User: The target is the bacterial imidazole glycerol phosphate synthase subunit HisH.

Target sequence: MNKPRPILSIIDIGISNIGSVVRAFQHLGVQPDLVADAAAVEGARAIVLPGVGAFGDGMAALRDKGLVEPLREAARAGKPILGLCLGMQLLADSSEEYGSHKGLGIIPGAVVRLKPGVGERVPNIGWCDVVPHDGTRLFRDFAASTPLYFVHGYHMICANPGHVAATMSFGGGQATVAVEHGNVFGIQCHPEKSQDAGLGILDAFVSIATEHTAS

Starting minibinder: EDFDVTREFLARFYPLLADYLADPNRRGSRRRPRYRFPGFDDYTREELAAILRMILENDPAFRRALERALRQ

Predicted structure:
């Protein structure tokens, strides 16, 4: 008899800050497992895709472990998926970061370099006010404007504006910092470094995963 | 990567990064005193490497300052 799989599985492909993410979920009372192969992804109940570093390296690591198609299948099957930081960007069709790279193509869009306005710098490092769209599931308990912590030089532009879950002001306009489509979610911030507000986002995903597993 | 080169590199990188992050034009923790900016101990080596790569790609003045510091 095998033990039941934990509610959350974190993708471990060797290019991420997994320890901090695990500790954040443990603080919320959840013990995720770490998964790195196709069978484990197929059997996962809900998936967290973290990441740091370059888009191309992240996609290469996913390909090397055979995880691209399993992740696409998990998304098509309605399995909850949360992409964190680089992991959000990998959900897109493509990125221009250090070349031209194809992504998972789970949430249509492209990852492009941030264009700073007056007084702004790239990479964007620090606390930025985030404005959720109405009806988002990850930000259901958030005030209209909530600071979250960011470290990024690139951002996702969604092909479908209905997939944008939250924005921040940047470059004289709005930059997408969260996405939602079906049970697939992405956040650009580092929730594990964003104090209580970041933990609130992770807790919302735990609730989504728990509800999905109960059905 | 040479371990000695990496150690000397980090010793030059930290002061330059600290100056970069202290720039008063940057938003965040200066506007919100109770929001602590994560320090170097709050990042893994992998995260610091990713931050460095992003800064070097996007800030030629920082790259030149780092290159000058490393030539010393």
């Amino acid at each position: 008899m095998n033990k039941p799989r934990p509610i959350l599985s974190i993708i471990d492909i060797g290019i991420s800050n997994i320890g901090s993410v695990v500790r954040a979920f443990q603080h919320l009372g959840v013990q995720p497992d770490l998964v790195a192969d196709a069978a484990a992804v197929e059997g996962a109940r809900a998936i967290v895709l973290p990441g740091v570093g370059a888009f191309g390296d992240g996609m290469a690591a996913l390909r090397d472990k055979g995880l691209v198609e399993p992740l696409r299948e998990a998304a098509r099957a309605g399995k909850p998926i949360l992409g964190l930081c680089l992991g959000m960007q990998l959900l897109a069709d493509s990125s221009e970061e250090y070349g031209s790279h194809k992504g998972l193509g789970i949430i249509p869009g492209a990852v492009v370099r941030l264009k700073p306005g007056v007084g702004e710098r790239v990479p964007n490092i620090g606390w930025c006010d985030v404005v959720p769209h109405d009806g988002t599931r990850l930000f259901r308990d958030f005030a209209a404007s909530t600071p979250l912590y960011f470290v990024h030089g690139y951002h996702m532009i969604c092909a479908n504006p209905g997939h944008v879950a939250a924005t921040m002001s940047f470059g004289g306009g709005q930059a997408t910092v969260a996405v939602e489509h079906g049970n697939v979610f992405g956040i650009q911030c580092h929730p594990e470094k964003s104090q209580d507000a970041g933990l609130g986002i992770l807790d919302a995903f735990v609730s989504i995963a728990t509800e999905h597993t109960a059905s | 990567e040479d371990f000695d080169v990496t150690r000397e590199f980090l010793a030059r990188f930290y002061p330059l990064l600290a100056d970069y992050l202290a720039d008063p034009n940057r938003r965040g923790s200066r506007r919100r005193p109770r929001y602590r900016f994560p320090g170097f101990d709050d990042y893994t080596r992998e995260e610091l490497a990713a931050i460095l790569r992003m800064i070097l790609e996007n800030d030629p003045a920082f790259r030149r300052a780092l290159e000058r510091a490393l030539r010393q």

All structures and binding effects here are computed predictions, not measurements.

In the first round, does Met54Glu in the binder improve binding?

Model: No, it is predicted to make binding far worse. Met54, in the binder's second helix, rests against target Pro123 and His152. With glutamate, no reliable binding arrangement emerges, plausibly because burying a charge against those rings is costly. The starting design remains the reference, the best so far.

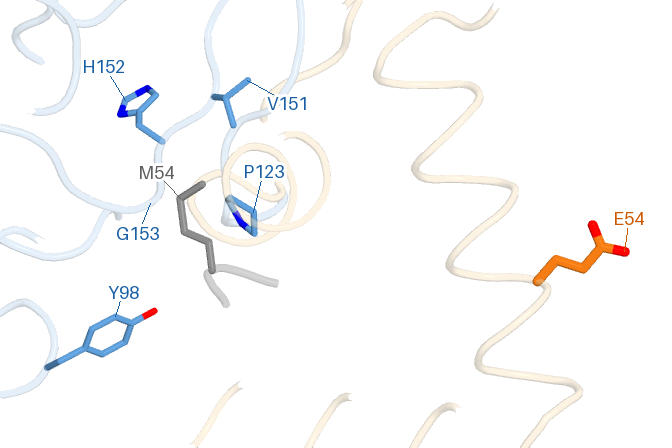
Met54Glu laid onto the earlier pose near target Pro123 and His152, with the old side chain gray, the new one orange and target residues blue. Only one of the repeated predictions is pictured each time, with dashes for its possible hydrogen bonds; the description keeps to bonds found in a majority of the models.

User: Would Leu21Trp likely compromise the binder's hold?

Model: Unlikely; the predicted hold stays about the same. Both side chains touch target Ile125 from the first helix, so the larger ring seems to fit without adding anything. The reference keeps Leu21.

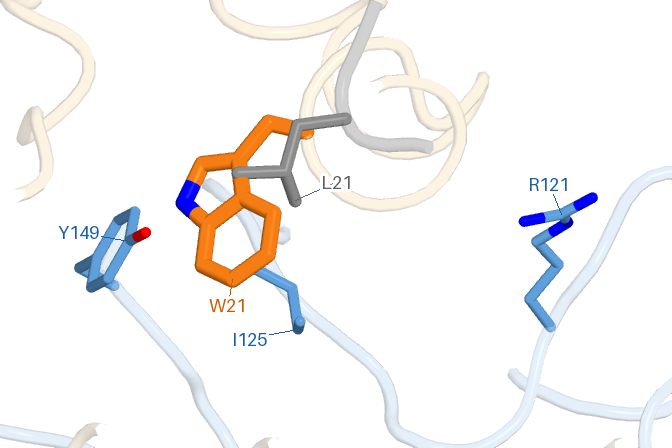
Leu21Trp near target Arg121, Ile125 and Tyr149.

User: So if I introduce Arg53Glu, does binding go down?

Model: Yes, predicted binding drops sharply. Arg53, in the second helix, forms a salt bridge with target Asp57 and leans on target Tyr98. The variant cannot be placed reliably, probably because glutamate turns that attraction into repulsion. Arg53 stays.

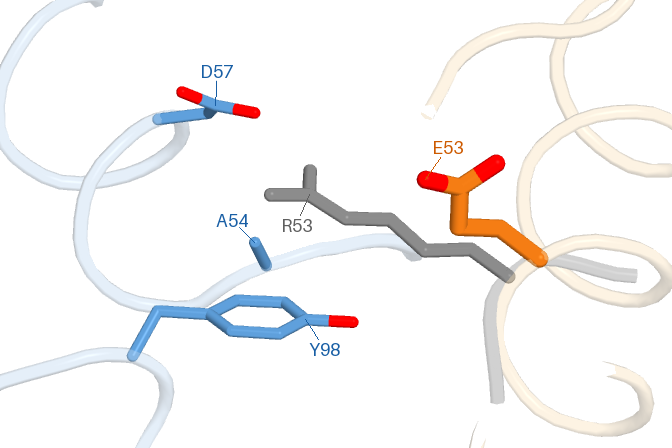
Arg53Glu near target Ala54, Asp57 and Tyr98.

User: True or false: Gly28Leu with Glu47Trp strengthens binding.

Model: False; predicted binding gets weaker, and neither is kept. Gly28, in the first helix, only grazes target Trp127. Glu47, in the second, hydrogen-bonds to the target's Asn17, touches Val52 and pairs with Lys193, despite the like charge of Glu192 nearby. Losing those polar contacts may be the cost, but the variant's placement is uncertain and the substitutions cannot be separated.

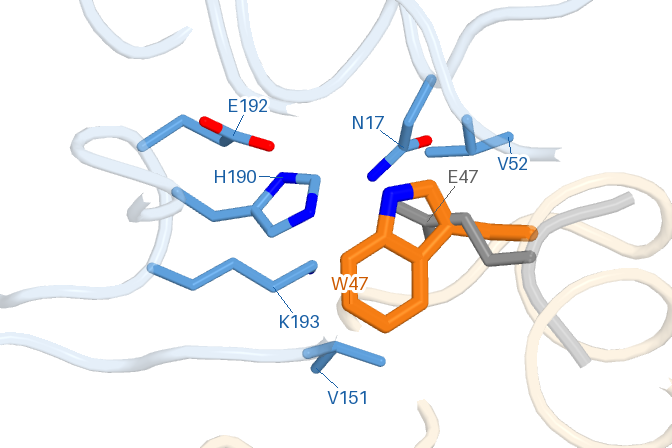
Glu47Trp near target Asn17, Val52, Glu192 and Lys193.

User: Is Pro24Ala with Asn58Leu likely to strengthen binding?

Model: Yes, the predictions favor it, and it becomes the reference. In the first helix, Ala24 meets target Ile125, where proline had no lasting contact. In the second, Asn58 touches target Val122 and hydrogen-bonds to target Arg113; leucine trades that bond for packing against the target's Arg113, Val122, Pro123, Gly153 and Tyr154. This round alone cannot credit either substitution.

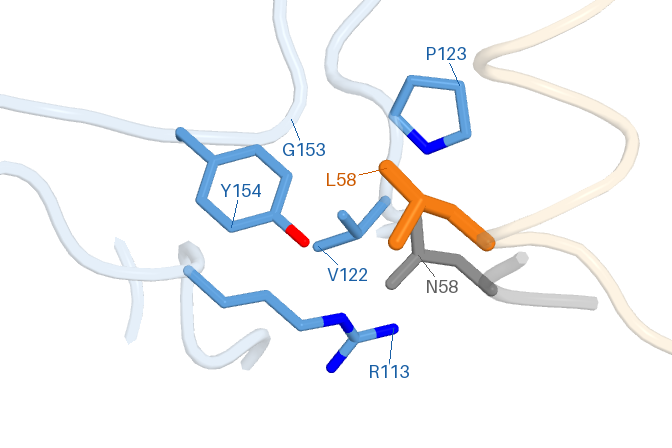
Asn58Leu near target Arg113, Val122, Pro123 and Tyr154.

User: Does Asp42Gln with Tyr43Gln improve binding?

Model: No, modelled binding is far worse, so both are dropped. In the binder's loop, Asp42 only brushes target Lys193, while Tyr43 lies against that lysine and hydrogen-bonds to target Tyr149. The variant has no dependable pose. Losing the tyrosine's ring and hydroxyl is a plausible cause, though Asp42Gln may contribute.

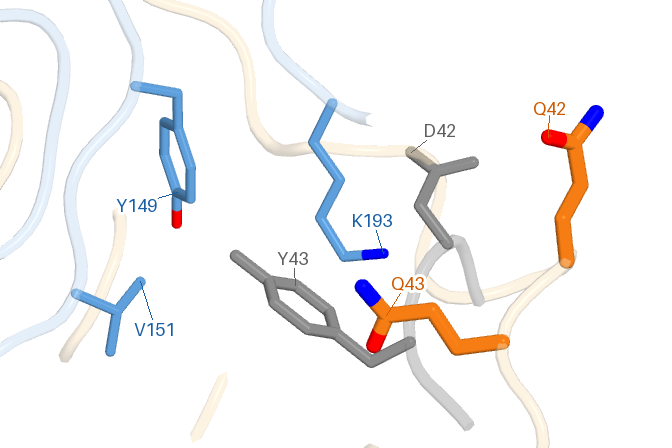
Tyr43Gln and Asp42Gln near target Tyr149, Val151 and Lys193.

User: Would Leu58Asp likely compromise the hold?

Model: Unlikely; the hold is expected to stay about the same. Aspartate gives up most of leucine's packing but still touches target Val122 and forms a salt bridge with target Arg113, which may compensate. The reference is unchanged.

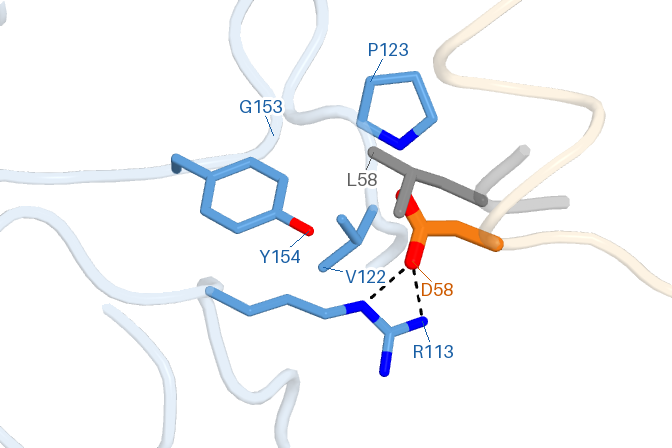
Leu58Asp near target Arg113, Val122 and Pro123.

User: If I introduce Arg36Phe, does binding go down?

Model: No, it holds steady in the prediction. This loop position loses its backbone hydrogen bond to target Gln195, and phenylalanine finds no lasting partner. Binder Arg31 gains a salt bridge to target Asp129 and a hydrogen bond to target Ser145, perhaps offsetting the loss. Arg36 stays.

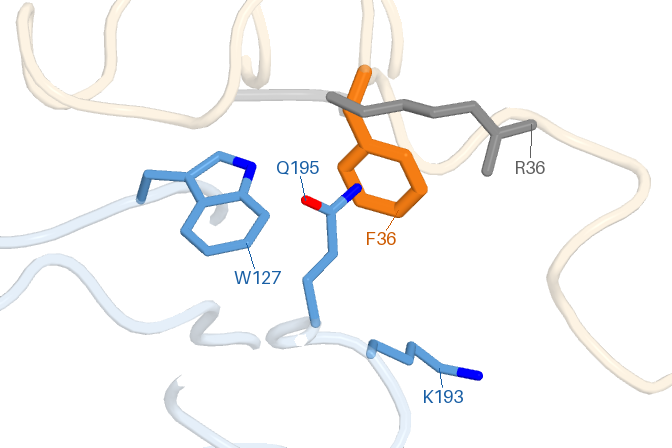
Arg36Phe near target Trp127, Lys193 and Gln195.

User: True or false: Leu58Asn strengthens binding.

Model: True, predicted binding improves, giving a new reference. Restored Asn58 touches fewer residues than leucine, but keeps target Val122 and regains its hydrogen bond to target Arg113, a charged group that may suit a polar amide better. The design now differs from the start only by Pro24Ala, which isolates that substitution as helpful, perhaps because alanine fits a helix better than proline.

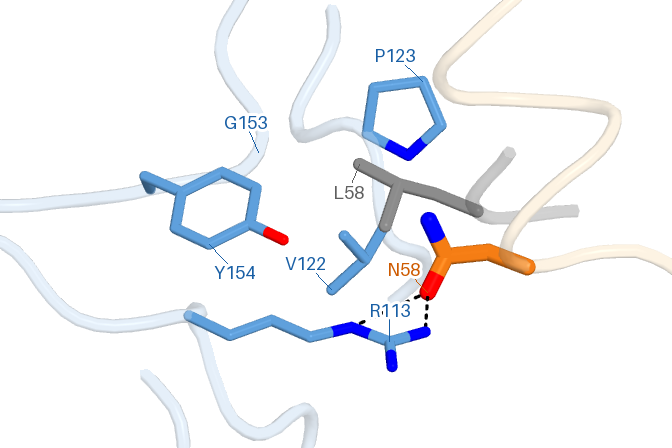
Leu58Asn near target Arg113, Val122 and Tyr154.

User: Is Gly28Arg likely to strengthen binding?

Model: No, it is predicted to be neutral, and Gly28 stays. Glycine has no stable contact here, whereas arginine forms a salt bridge with the target's Glu120, hydrogen-bonds to its Asn124 and Ser169 backbone, and lies along its Ile125, Gly126 and Cys128. Binder Tyr43 loses target Val151, but the contacts do not really explain why so many additions bring no gain.

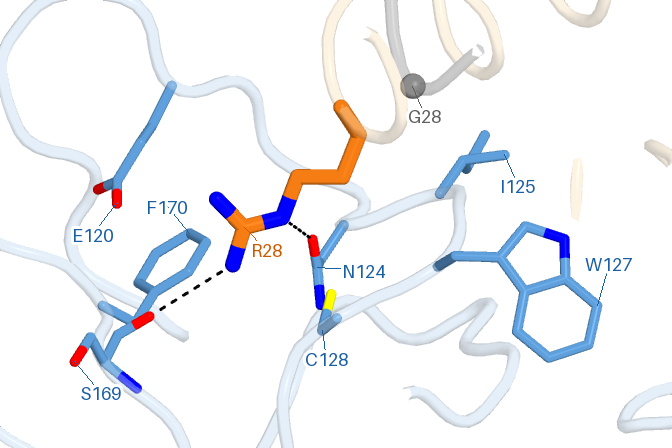
Gly28Arg, with the old binder laid onto the new pose, near target Glu120, Asn124, Ile125 and Ser169.

User: Does Glu57Met improve binding?

Model: No, the computed effect is roughly neutral. Binder Glu57, in the second helix, touches target Tyr98 and forms a salt bridge with target Arg113. Methionine keeps only the tyrosine contact, suggesting the bridge is dispensable. The reference retains Glu57.

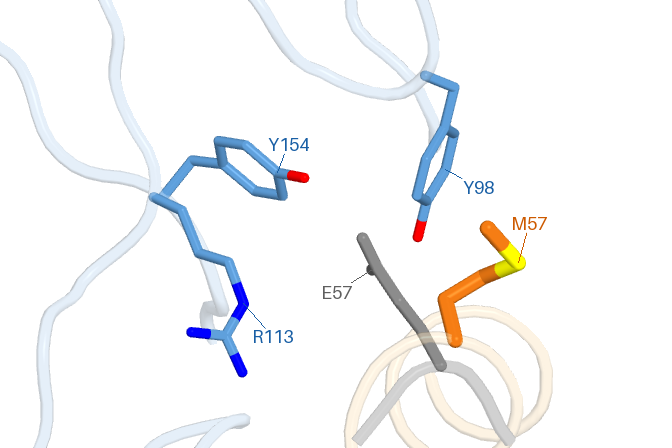
Glu57Met near target Tyr98, Arg113 and Tyr154.

User: Would Tyr20Asp with Glu57Trp likely compromise the hold?

Model: Yes, the predicted hold is far weaker, and neither is kept. In the first helix, Asp20 replaces tyrosine's packing against target Arg121 with a salt bridge. Trp57 keeps target Tyr98 but loses target Arg113. Methionine tolerates that same loss, so tryptophan's bulk or the missing Tyr20 ring seems a likelier cause.

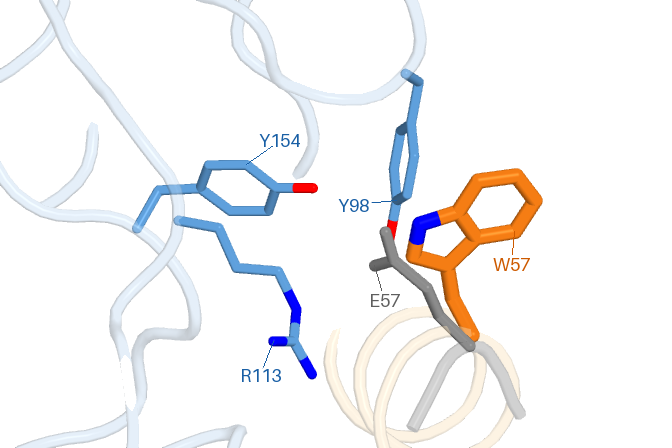
Glu57Trp near target Tyr98, Arg113 and Tyr154.

User: So if I introduce Asn25Gln, does binding go down?

Model: No, predicted binding goes up, and this becomes the reference. Neither residue makes a lasting target contact from this first-helix position. Binder Phe37 gains packing against target Gly126 and Tyr149, so the benefit may be indirect, through how the loop settles.

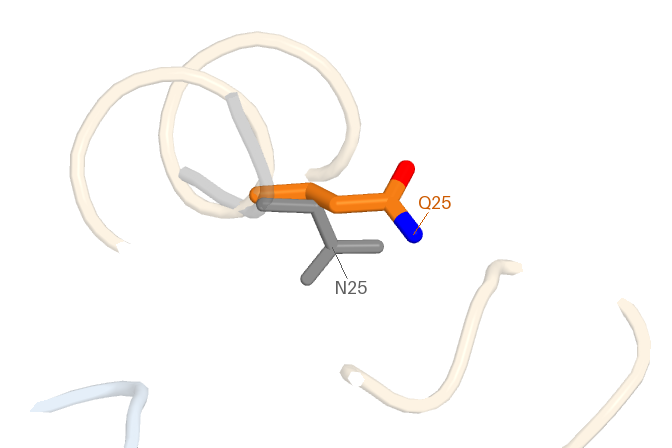
Asn25Gln, with no target residue close enough to draw.

User: True or false: Arg36Phe strengthens binding in this reference.

Model: False; modelled binding gets far weaker, so Arg36 stays. The backbone keeps its hydrogen bond to target Trp127 but loses the one to target Gln195. Binder Arg32 also loses its bond to the Trp127 backbone, and Phe37 comes away from target Gly126 and Tyr149. Given the earlier neutral result, the cost seems to depend on which loop contacts the reference has to lose.

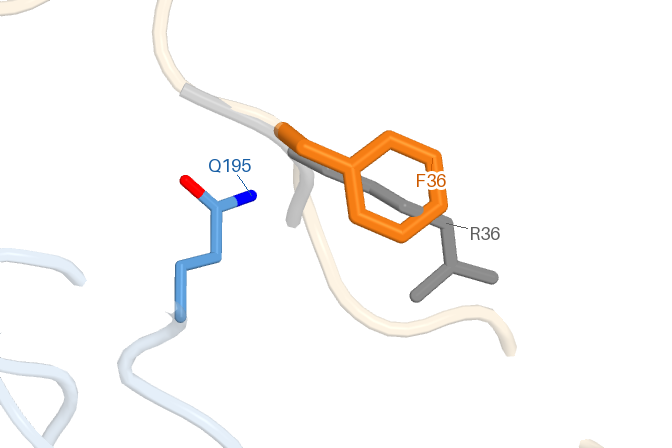
Arg36Phe near target Gln195.

User: Is Tyr20Asp with Asn58Trp likely to strengthen binding?

Model: No, it is predicted to weaken it greatly, and both are discarded. Tyr20 here only skims the target's Arg121, Val122, Pro123 and Ile125, while Asn58 bonds to target Arg113 and touches Val122. The variant has no trustworthy placement. Tryptophan may crowd that site, or aspartate may unsettle the first helix.

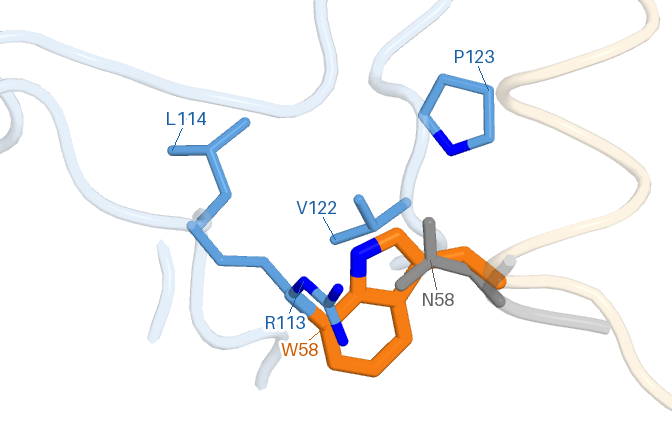
Asn58Trp near target Arg113, Leu114, Val122 and Pro123.

User: Does Asp42Gln with Ile55Ala improve binding?

Model: No, computed binding is far worse, and the reference stands. Gln42 gains a backbone hydrogen bond to target Lys193, but Ala55, in the second helix, scarcely reaches target Pro123, which isoleucine sits against. Binder Phe37 and Tyr43 lose some packing while the first helix gains contact with target Ile125. The smaller side chain may let the binder shift, though neither substitution is isolated.

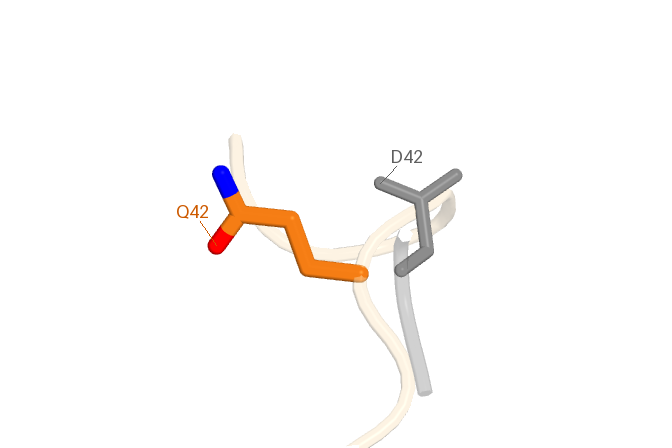
Asp42Gln, with no target residue close enough to draw.

User: Which design is best overall, and what does this target want from a binder?

Model: The best carries Pro24Ala and Asn25Gln. It is predicted to bind far better than the start, with a confidently modelled interface.

Final sequence: EDFDVTREFLARFYPLLADYLADAQRRGSRRRPRYRFPGFDDYTREELAAILRMILENDPAFRRALERALRQ

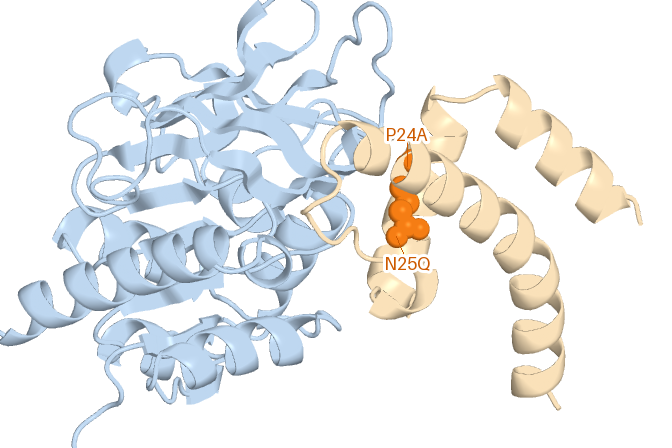
The final complex, with the target pale blue, the binder pale orange and the side chains of Pro24Ala and Asn25Gln as orange spheres.

The predictions favor a second helix with nonpolar side chains at 51, 54 and 55 against the target's Val151, His152 and Pro123. Polar partners surround them: Arg53 for target Asp57, Asn58 for target Arg113, and Glu47 for target Asn17 and Lys193. Single substitutions support Met54, Arg53 and Asn58 most directly.

In the loop, they favor the rings of Tyr35, Phe37, Pro38 and Tyr43 across the target's Trp127, Pro147, Tyr149 and Lys193, with Arg32 and Arg36 supplying hydrogen bonds. In the first helix they prefer Ala24 and Gln25, although neither steadily touches the target in the final model.

They argue against glutamate at 53 or 54 and, depending on context, phenylalanine at 36. Aspartate at 20, glutamine at 42 or 43, leucine at 28, alanine at 55 and tryptophan at 47, 57 or 58 are suspect, but appear only in paired substitutions. Extra contacts alone, as with Arg28 or Leu58, do not ensure better predicted binding.